Client: An arginine on one of the target's helices is ringed by loops from both chains of my antibody Fv. The target is a ubiquitin-like domain-containing protein from sordariomyceta.

Its sequence is: MSGSDENGSPGSAPSKPEEAQQTEHLNIKVTDNNNEVFFKIKRTTQLKKLMDAFCERQGKAPSSVRFLFDGSRVQATDSPDTLDMQDGDTLEVHQEQIGGSA

The starting Fv is: VH: EVQLVQSGAEVKKPGSSVKVSCKASGGTFNDYDISWVRQAPGQGLEWMGVIYPGIGLFNYAQKFQGRVTITADESTSTAYMELSSLRSEDTAVYYCARGPHGRKGFDYWGQGTLVTVSS VL: NFMLTQPHSVSESPGKTVTISCTRSSGSNTSRPVQWYQQRPGSAPTTVIYEDSKRLSGVPDRFSGSIDSSSNSASLTISGLKTEDEADYYCQSYGGSVTQAVFGGGTKLTVL

Computed backbone of the complex, before any changes:
Amino acid sequence: MSGSDENGSPGSAPSKPEEAQQTEHLNIKVTDNNNEVFFKIKRTTQLKKLMDAFCERQGKAPSSVRFLFDGSRVQATDSPDTLDMQDGDTLEVHQEQIGGSA
Amino acid sequence: EVQLVQSGAEVKKPGSSVKVSCKASGGTFNDYDISWVRQAPGQGLEWMGVIYPGIGLFNYAQKFQGRVTITADESTSTAYMELSSLRSEDTAVYYCARGPHGRKGFDYWGQGTLVTVSS
Amino acid sequence: NFMLTQPHSVSESPGKTVTISCTRSSGSNTSRPVQWYQQRPGSAPTTVIYEDSKRLSGVPDRFSGSIDSSSNSASLTISGLKTEDEADYYCQSYGGSVTQAVFGGGTKLTVL
């Protein structure tokens, strides 16, 4: 190949970066309605790193907020690849419920 | 020993661009924020933007949005600030400043780079 | 956004104590650390105080920083004033966006 995508869909046409890389990095905007912060990260970077950095700079505990992509909660193990994010996509930050709800 | 060494002074015409470099030594480049701060003659300090190379975090002051680009080259431990569409009001000394990631301010400053914009 | 207001100038004699104030216009200073920088004429700034009251390595202990939440202000205090302390002093803190630093207008300290 290198043109093949081996992600567990046997017989699928190659579509991903194994052979011919797309843009390896993408720009992501993170907003909590008051502020915007930008990240340029690899498509394979775990978004936990981004979420932790945002919280540290905002003076917020990670458990006090949740991050949404297209309305769905972003998990610590997600990456731009697992969420199929594109350059310029936005993560929204929202207040978490009191009482430790996940 | 921590050092931030900036590129030399520049004289530019209005409408052009300038790119200032800031080479960091004495530490792990990816562990620190690099901010750019300018000071016009006789004026105070004005923050322009930040980059944190460790995770690709960056942001710009609203005043410079659309004209400033801050980048870093990890292999050379060098940050860059490019300001486009220069005006005479952009005449200033441009500093890079480093700090621990987070809300901890700046611990070391570059020597400054004078950029003069004149016709 | 917010502003940090400093007196334009202060003066005091060698050996005395001076305090430079830095008042925040909005948002609490209890969760937004304040830094202080010294700039001698013709030189780059150098860091004196970070995180409200911590001295950078090599800064004499006659420099101290504090905050007062009731007045939403920070103070840089210099005791045992020396002629070499004559400089501009800037406070700095963070706004709602902690990526965005804001400087005070600066205070010229004259040592007479």

How do they meet?

Consultant: That arginine is target R57. Numbering runs sequentially along each chain, and antibody residues carry VH or VL. All structures here are computed, and each change in binding reflects how a structure prediction model rates the variant's interface, with nothing measured.

Target R57 forms a salt bridge with VH D33 and a hydrogen bond with VH H101, while VL V98 and T99 lie against it. In CDR-H2, VH G56 and F58 make backbone hydrogen bonds with target K40 and F38 on a strand, and VH I55 and L57 cover nonpolar surface around target F39.

Client: With that as the reference, what does VH G56W do?

Consultant: Predicted binding is weaker. The glycine bonds to the backbone of target K40, and with tryptophan the complex has no reliable pose. A large ring may not fit where two backbones come so close.

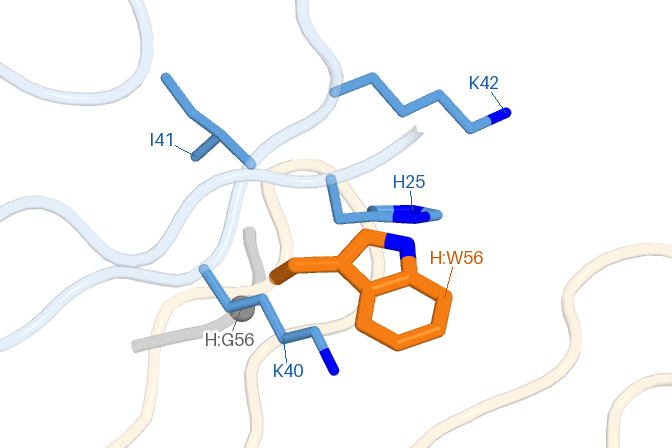
VH G56W is shown near target H25, K40, I41 and K42, with the old residue gray, the new one orange and the target's residues blue. Each close-up shows one of several predicted models, with close polar atoms joined by dashes; the discussion ignores those that don't recur across predictions.

Client: What about VH I55Y with VL Q100P?

Consultant: This candidate also has weaker predicted binding. VH I55 rests against target F39, K49 and A53, while VL Q100 has no consistent contact. The new pose is uncertain, so either tyrosine's bulk or proline's constraint on CDR-L3 could be responsible.

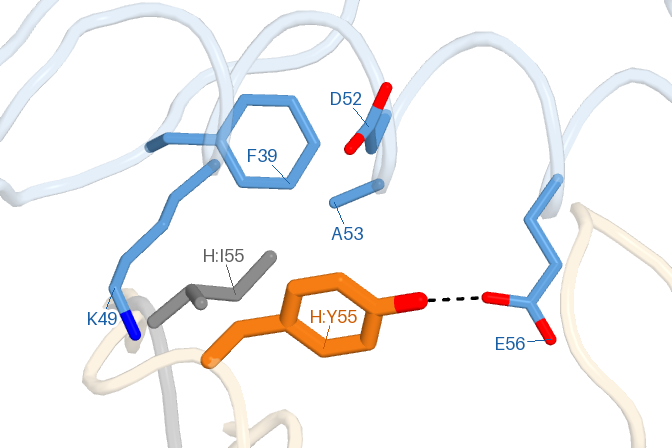
VH I55Y is shown with target F39, K49, D52, A53 and E56.

Client: And VH F58Y, which adds only a hydroxyl?

Consultant: Predicted binding is stronger, and this becomes the reference. Tyrosine keeps the backbone bond to target F38 and the packing against F38 and F39, though packing on target K40 drops away as the pose shifts. It adds a hydrogen bond to target N27, the likely source of the gain.

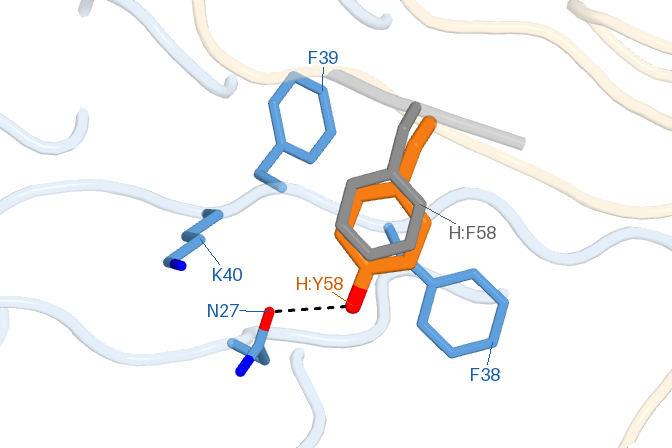
VH F58Y appears beside target N27, F38, F39 and K40.

Client: How does VH L57I/H101Y compare with that?

Consultant: It is much weaker in predicted binding. VH L57 lies against target V37, F39 and R57, and VH H101 hydrogen bonds to that same arginine. The candidate cannot be placed with confidence. Branching nearer the backbone or a larger ring could disturb the fit, but their effects can't be separated.

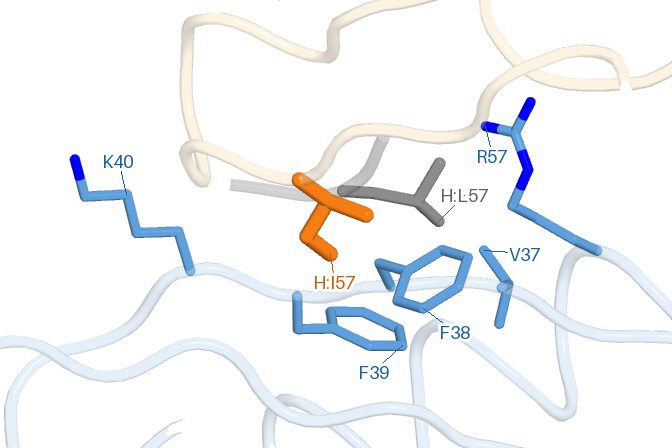
VH L57I is laid onto the earlier pose, with target V37, F38, F39, K40 and R57.

Client: What happens with the longer acid in VH D33E?

Consultant: Predicted binding is about the same, so the aspartate stays. Either acid in CDR-H1 forms the salt bridge to target R57. The pose shifts, taking VH L57 and VL V98 off that arginine and ending the packing of VL S97 on target N35, at no evident cost.

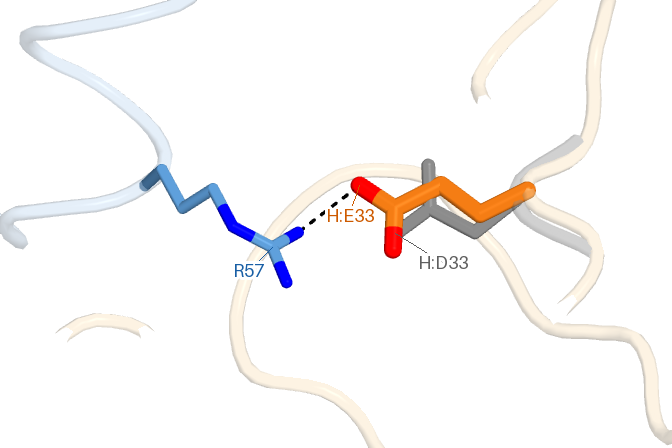
VH D33E is shown with target R57, the old binder laid onto the new pose.

Client: And VH Y52R, in CDR-H2?

Consultant: That substitution gives weaker predicted binding. The tyrosine only grazes target R57. The arginine instead bonds to the backbone of target D70 and G71, in a different pose. A positive charge here may be unwelcome beside target R57.

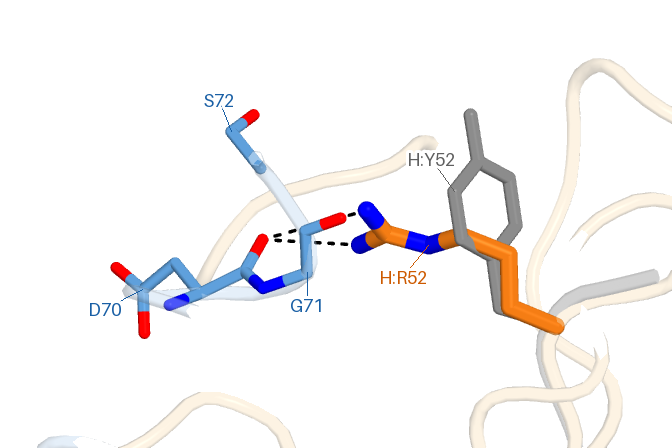
VH Y52R is shown with target D70, G71 and S72, the old binder laid onto the new pose.

Client: What about an uncharged residue there, VH Y52L?

Consultant: Predicted binding is far weaker, and no dependable pose emerges. The tyrosine's faint contact with target R57 doesn't explain so large a loss.

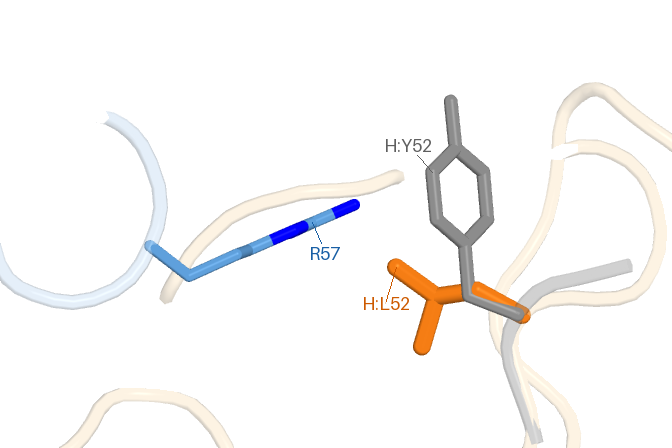
VH Y52L appears next to target R57.

Client: How does VH G56E fare?

Consultant: Much weaker binding is predicted. Glutamate might seem a partner for target K40, but the glycine's bond is to that lysine's backbone, and the candidate has no trustworthy pose. Taken with the tryptophan result, this suggests the loop needs glycine's small size or backbone freedom.

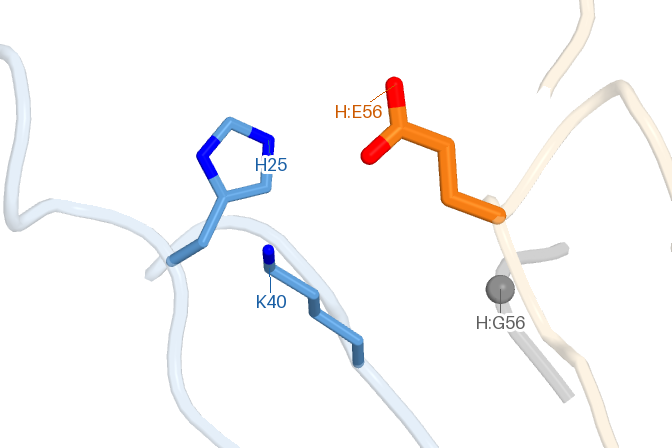
VH G56E is drawn with target H25 and K40.

Client: What do two acids in CDR-H3 do, VH H101E/G102D?

Consultant: They leave predicted binding essentially unchanged and aren't kept. VH E101 loses the histidine's contacts with target R57, and VH D102, replacing a glycine that brushed that arginine, sits near the like charge of target E56. In the shifted pose, VH N59 gains contact with target V37 while VH L57 leaves target V37 and R57. The contacts don't show why this costs so little.

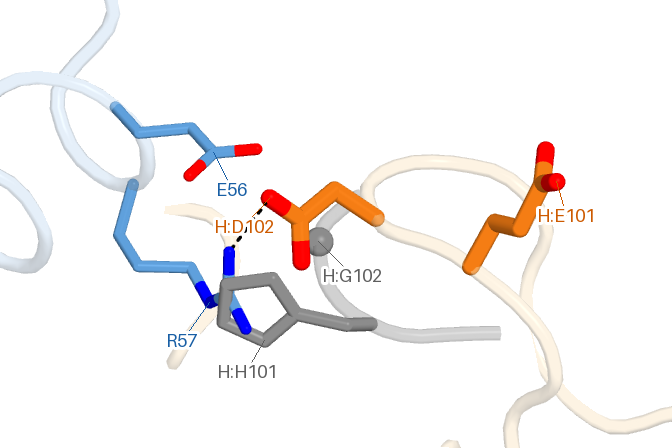
VH H101E/G102D is shown with target E56 and R57, the old binder laid onto the new pose.

Client: And VH Y52S together with VL N29I?

Consultant: Predicted binding is stronger, and both enter the reference. VH S52 hydrogen bonds to target R57, which the tyrosine hardly reached. The pose shifts, bringing VH Y58 against target K40, while VH I55 leaves target F39 and VL S97 stops packing on target N35. VL position 29 has no steady contact before or after, so the serine is the likelier contributor, though no candidate isolates it.

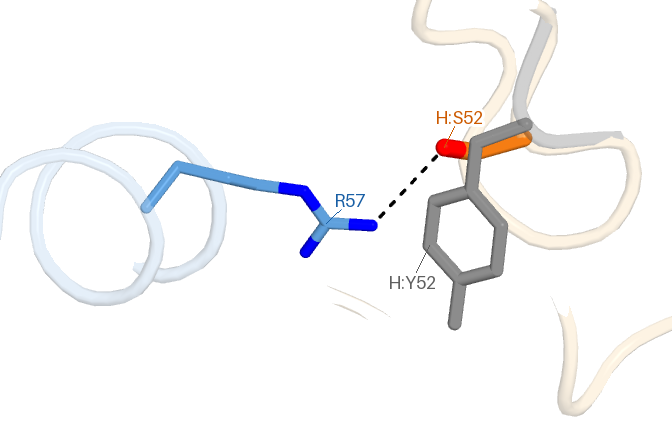
VH Y52S is drawn beside target R57.

Client: What about another tyrosine to serine, VH Y58S?

Consultant: Here predicted binding is far weaker. VH Y58 bonds to target N27 and the F38 backbone, and lies across target F38, F39 and K40. The serine candidate has no reliable placement, presumably because so short a side chain can't replace the ring.

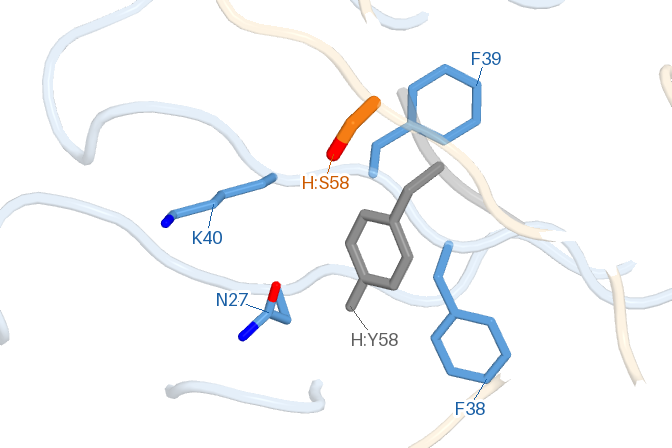
VH Y58S is shown with target N27, F38, F39 and K40.

Client: What does VL G96S do in CDR-L3?

Consultant: Predicted binding holds about level, and the reference stands. The glycine only skims target N35 and Q58, and the serine makes no lasting contact. VH Y58 loses its packing on target K40, which seems to matter little.

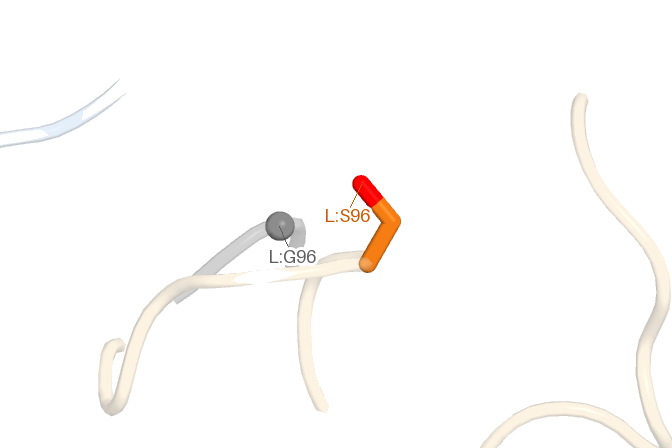
VL G96S is shown with the old binder laid onto the new pose and no target residue close enough to draw.

Client: And VH Y58N with VL G96N?

Consultant: The pair makes predicted binding much weaker, with no convincing pose. VL G96 has little contact to lose, whereas VH Y58 covers the target strand. Loss of the ring is the more plausible cause, given the serine result.

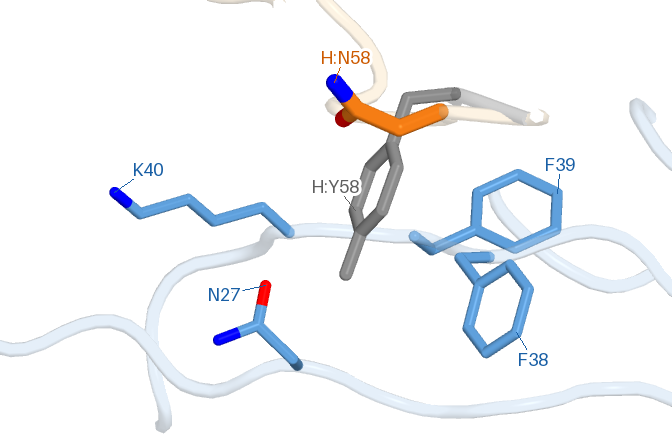
VH Y58N is laid onto the earlier pose, with target N27, F38, F39 and K40.

Client: How about VH Y58T with VL S97K?

Consultant: Again, predicted binding is far weaker. The ring is gone, and lysine replaces a serine whose backbone bonds to target N35. Without a dependable pose the lysine's share is unknown, but serine, asparagine and threonine at VH 58 all accompany large losses.

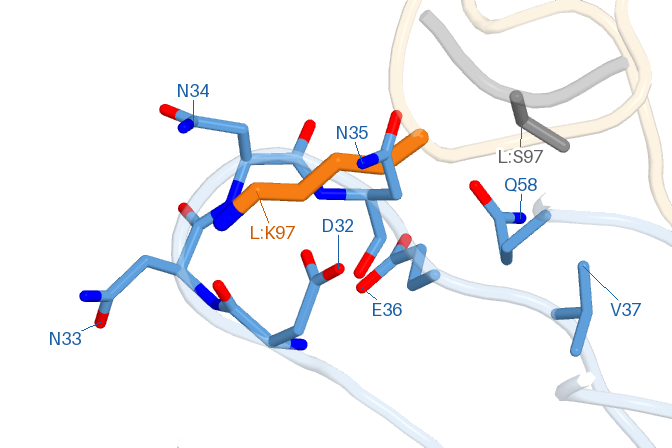
VL S97K is laid onto the earlier pose, near target N34, N35, E36, V37 and Q58.

Client: What does VH G56W do when paired with VL G96Q?

Consultant: Predicted binding is much weaker than the reference's. The glycines supply a backbone bond to target K40 and a light touch on target N35 and Q58, respectively, and the new contacts can't be trusted. The result fits crowding at VH 56, though the glutamine may contribute.

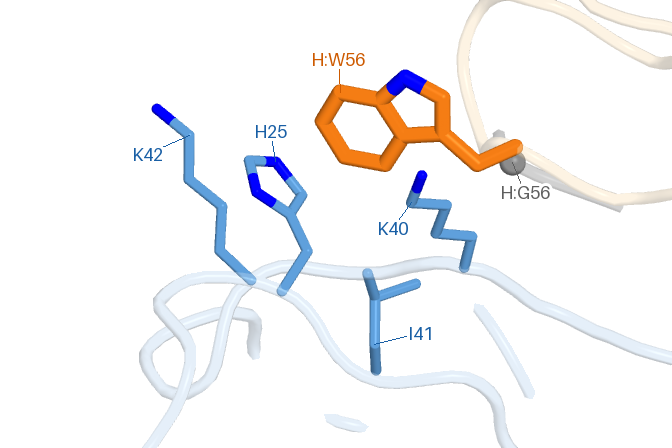
VH G56W appears with target H25, K40, I41 and K42.

Client: And VH G99R, in CDR-H3?

Consultant: Predicted binding is much stronger, making this the reference. Where glycine has no steady contact, arginine forms a salt bridge with target E56, which apparently outweighs the nearby like charge of target R57. The backbone of VH G102 also bonds to target E56, VL V98 gains a backbone bond with target R57, and VL S97 meets target Q58.

In exchange, VH N59 and VL S97 lose their hydrogen bonds to target E36 and N35, and VH Y58 comes off target K40. The closer hold on the helix seems worth those losses.

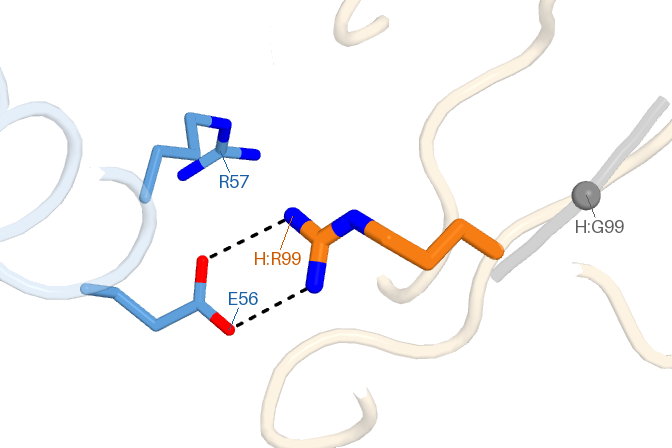
VH G99R is drawn with target E56 and R57.

Client: What about VH G102E with VL G96Y?

Consultant: That candidate's predicted binding is weaker. In the reference, these glycines bond through their backbones to target E56 and N35, respectively. VH E102 has no steady contact, and VL Y96 trades its bond for packing on target N34 and N35. Losing the bonds may be the cost, and glutamate may be repelled by target E56, although the earlier candidate with aspartate there held level.

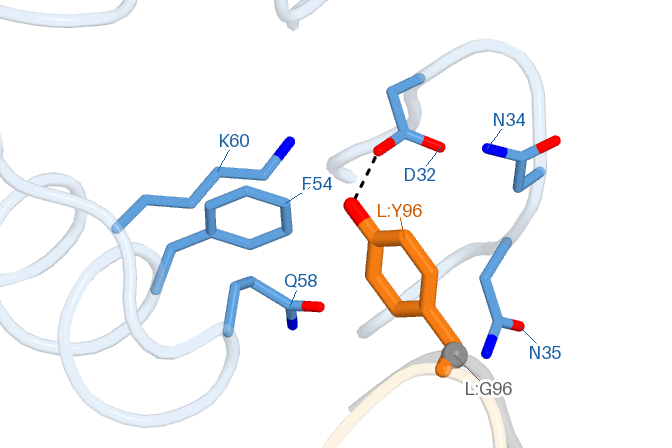
VL G96Y is shown with target D32, N34, N35, F54, Q58 and K60.

Client: And VH I55D with VL S97I?

Consultant: Stronger binding is predicted, and both substitutions are kept. VH I55 in the reference touches target F39, K49, L50 and A53. Aspartate retains only A53 of these but adds a salt bridge to target R57. VL I97 spreads across target N35, V37, R57 and Q58, where serine met only Q58.

Elsewhere, VH G54 bonds to target K49 and VH N59 regains its bond to target E36, while VL T99 leaves target V37. Charge pairing and broader packing could both help, and neither substitution can take sole credit.

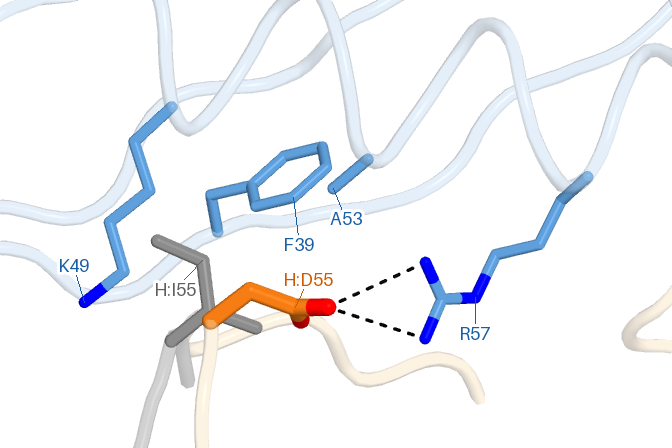
VH I55D is shown with target F39, K49, A53 and R57, the old binder laid onto the new pose.

Client: Which design ranks highest overall?

Consultant: The one carrying VH Y52S/I55D/F58Y/G99R and VL N29I/S97I. Its predicted binding is much stronger than the starting Fv's, and its interface is modelled with confidence.

Its sequence is: VH: EVQLVQSGAEVKKPGSSVKVSCKASGGTFNDYDISWVRQAPGQGLEWMGVISPGDGLYNYAQKFQGRVTITADESTSTAYMELSSLRSEDTAVYYCARRPHGRKGFDYWGQGTLVTVSS VL: NFMLTQPHSVSESPGKTVTISCTRSSGSITSRPVQWYQQRPGSAPTTVIYEDSKRLSGVPDRFSGSIDSSSNSASLTISGLKTEDEADYYCQSYGGIVTQAVFGGGTKLTVL

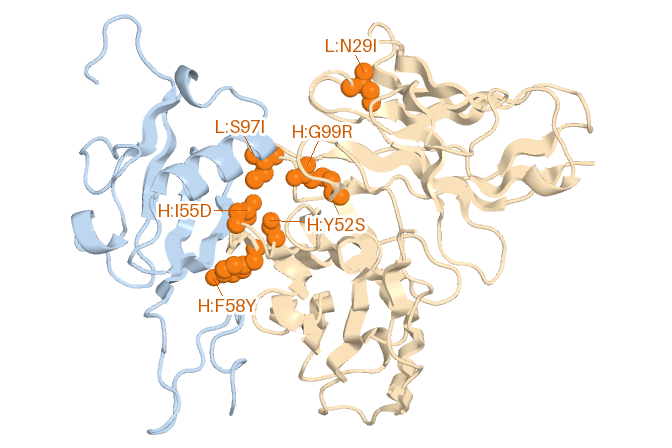
The whole final complex is shown with the target pale blue, the binder pale orange and the side chains that differ from the start as orange spheres.

Client: So what does this target want from a binder?

Consultant: On the helix, the predictions favor a partner for each of two neighboring charges. Target E56 pairs with arginine at VH 99, the clearest single gain. Target R57 is surrounded by acids at VH 33 and 55 and hydrogen bonding side chains at VH 52 and 101, with VL I97, V98 and T99 packed alongside. The support for VH S52, VH D55 and VL I97 comes from paired substitutions, so it is less certain.

Along the target strand from E36 to K40, they favor backbone pairing with CDR-H2, using glycine at VH 56, a nonpolar side chain such as the retained leucine at VH 57, and an aromatic ring at VH 58, preferably tyrosine to reach target N27. They argue against a bulky or acidic side chain at VH 56, a small polar one at VH 58, and arginine or leucine at VH 52.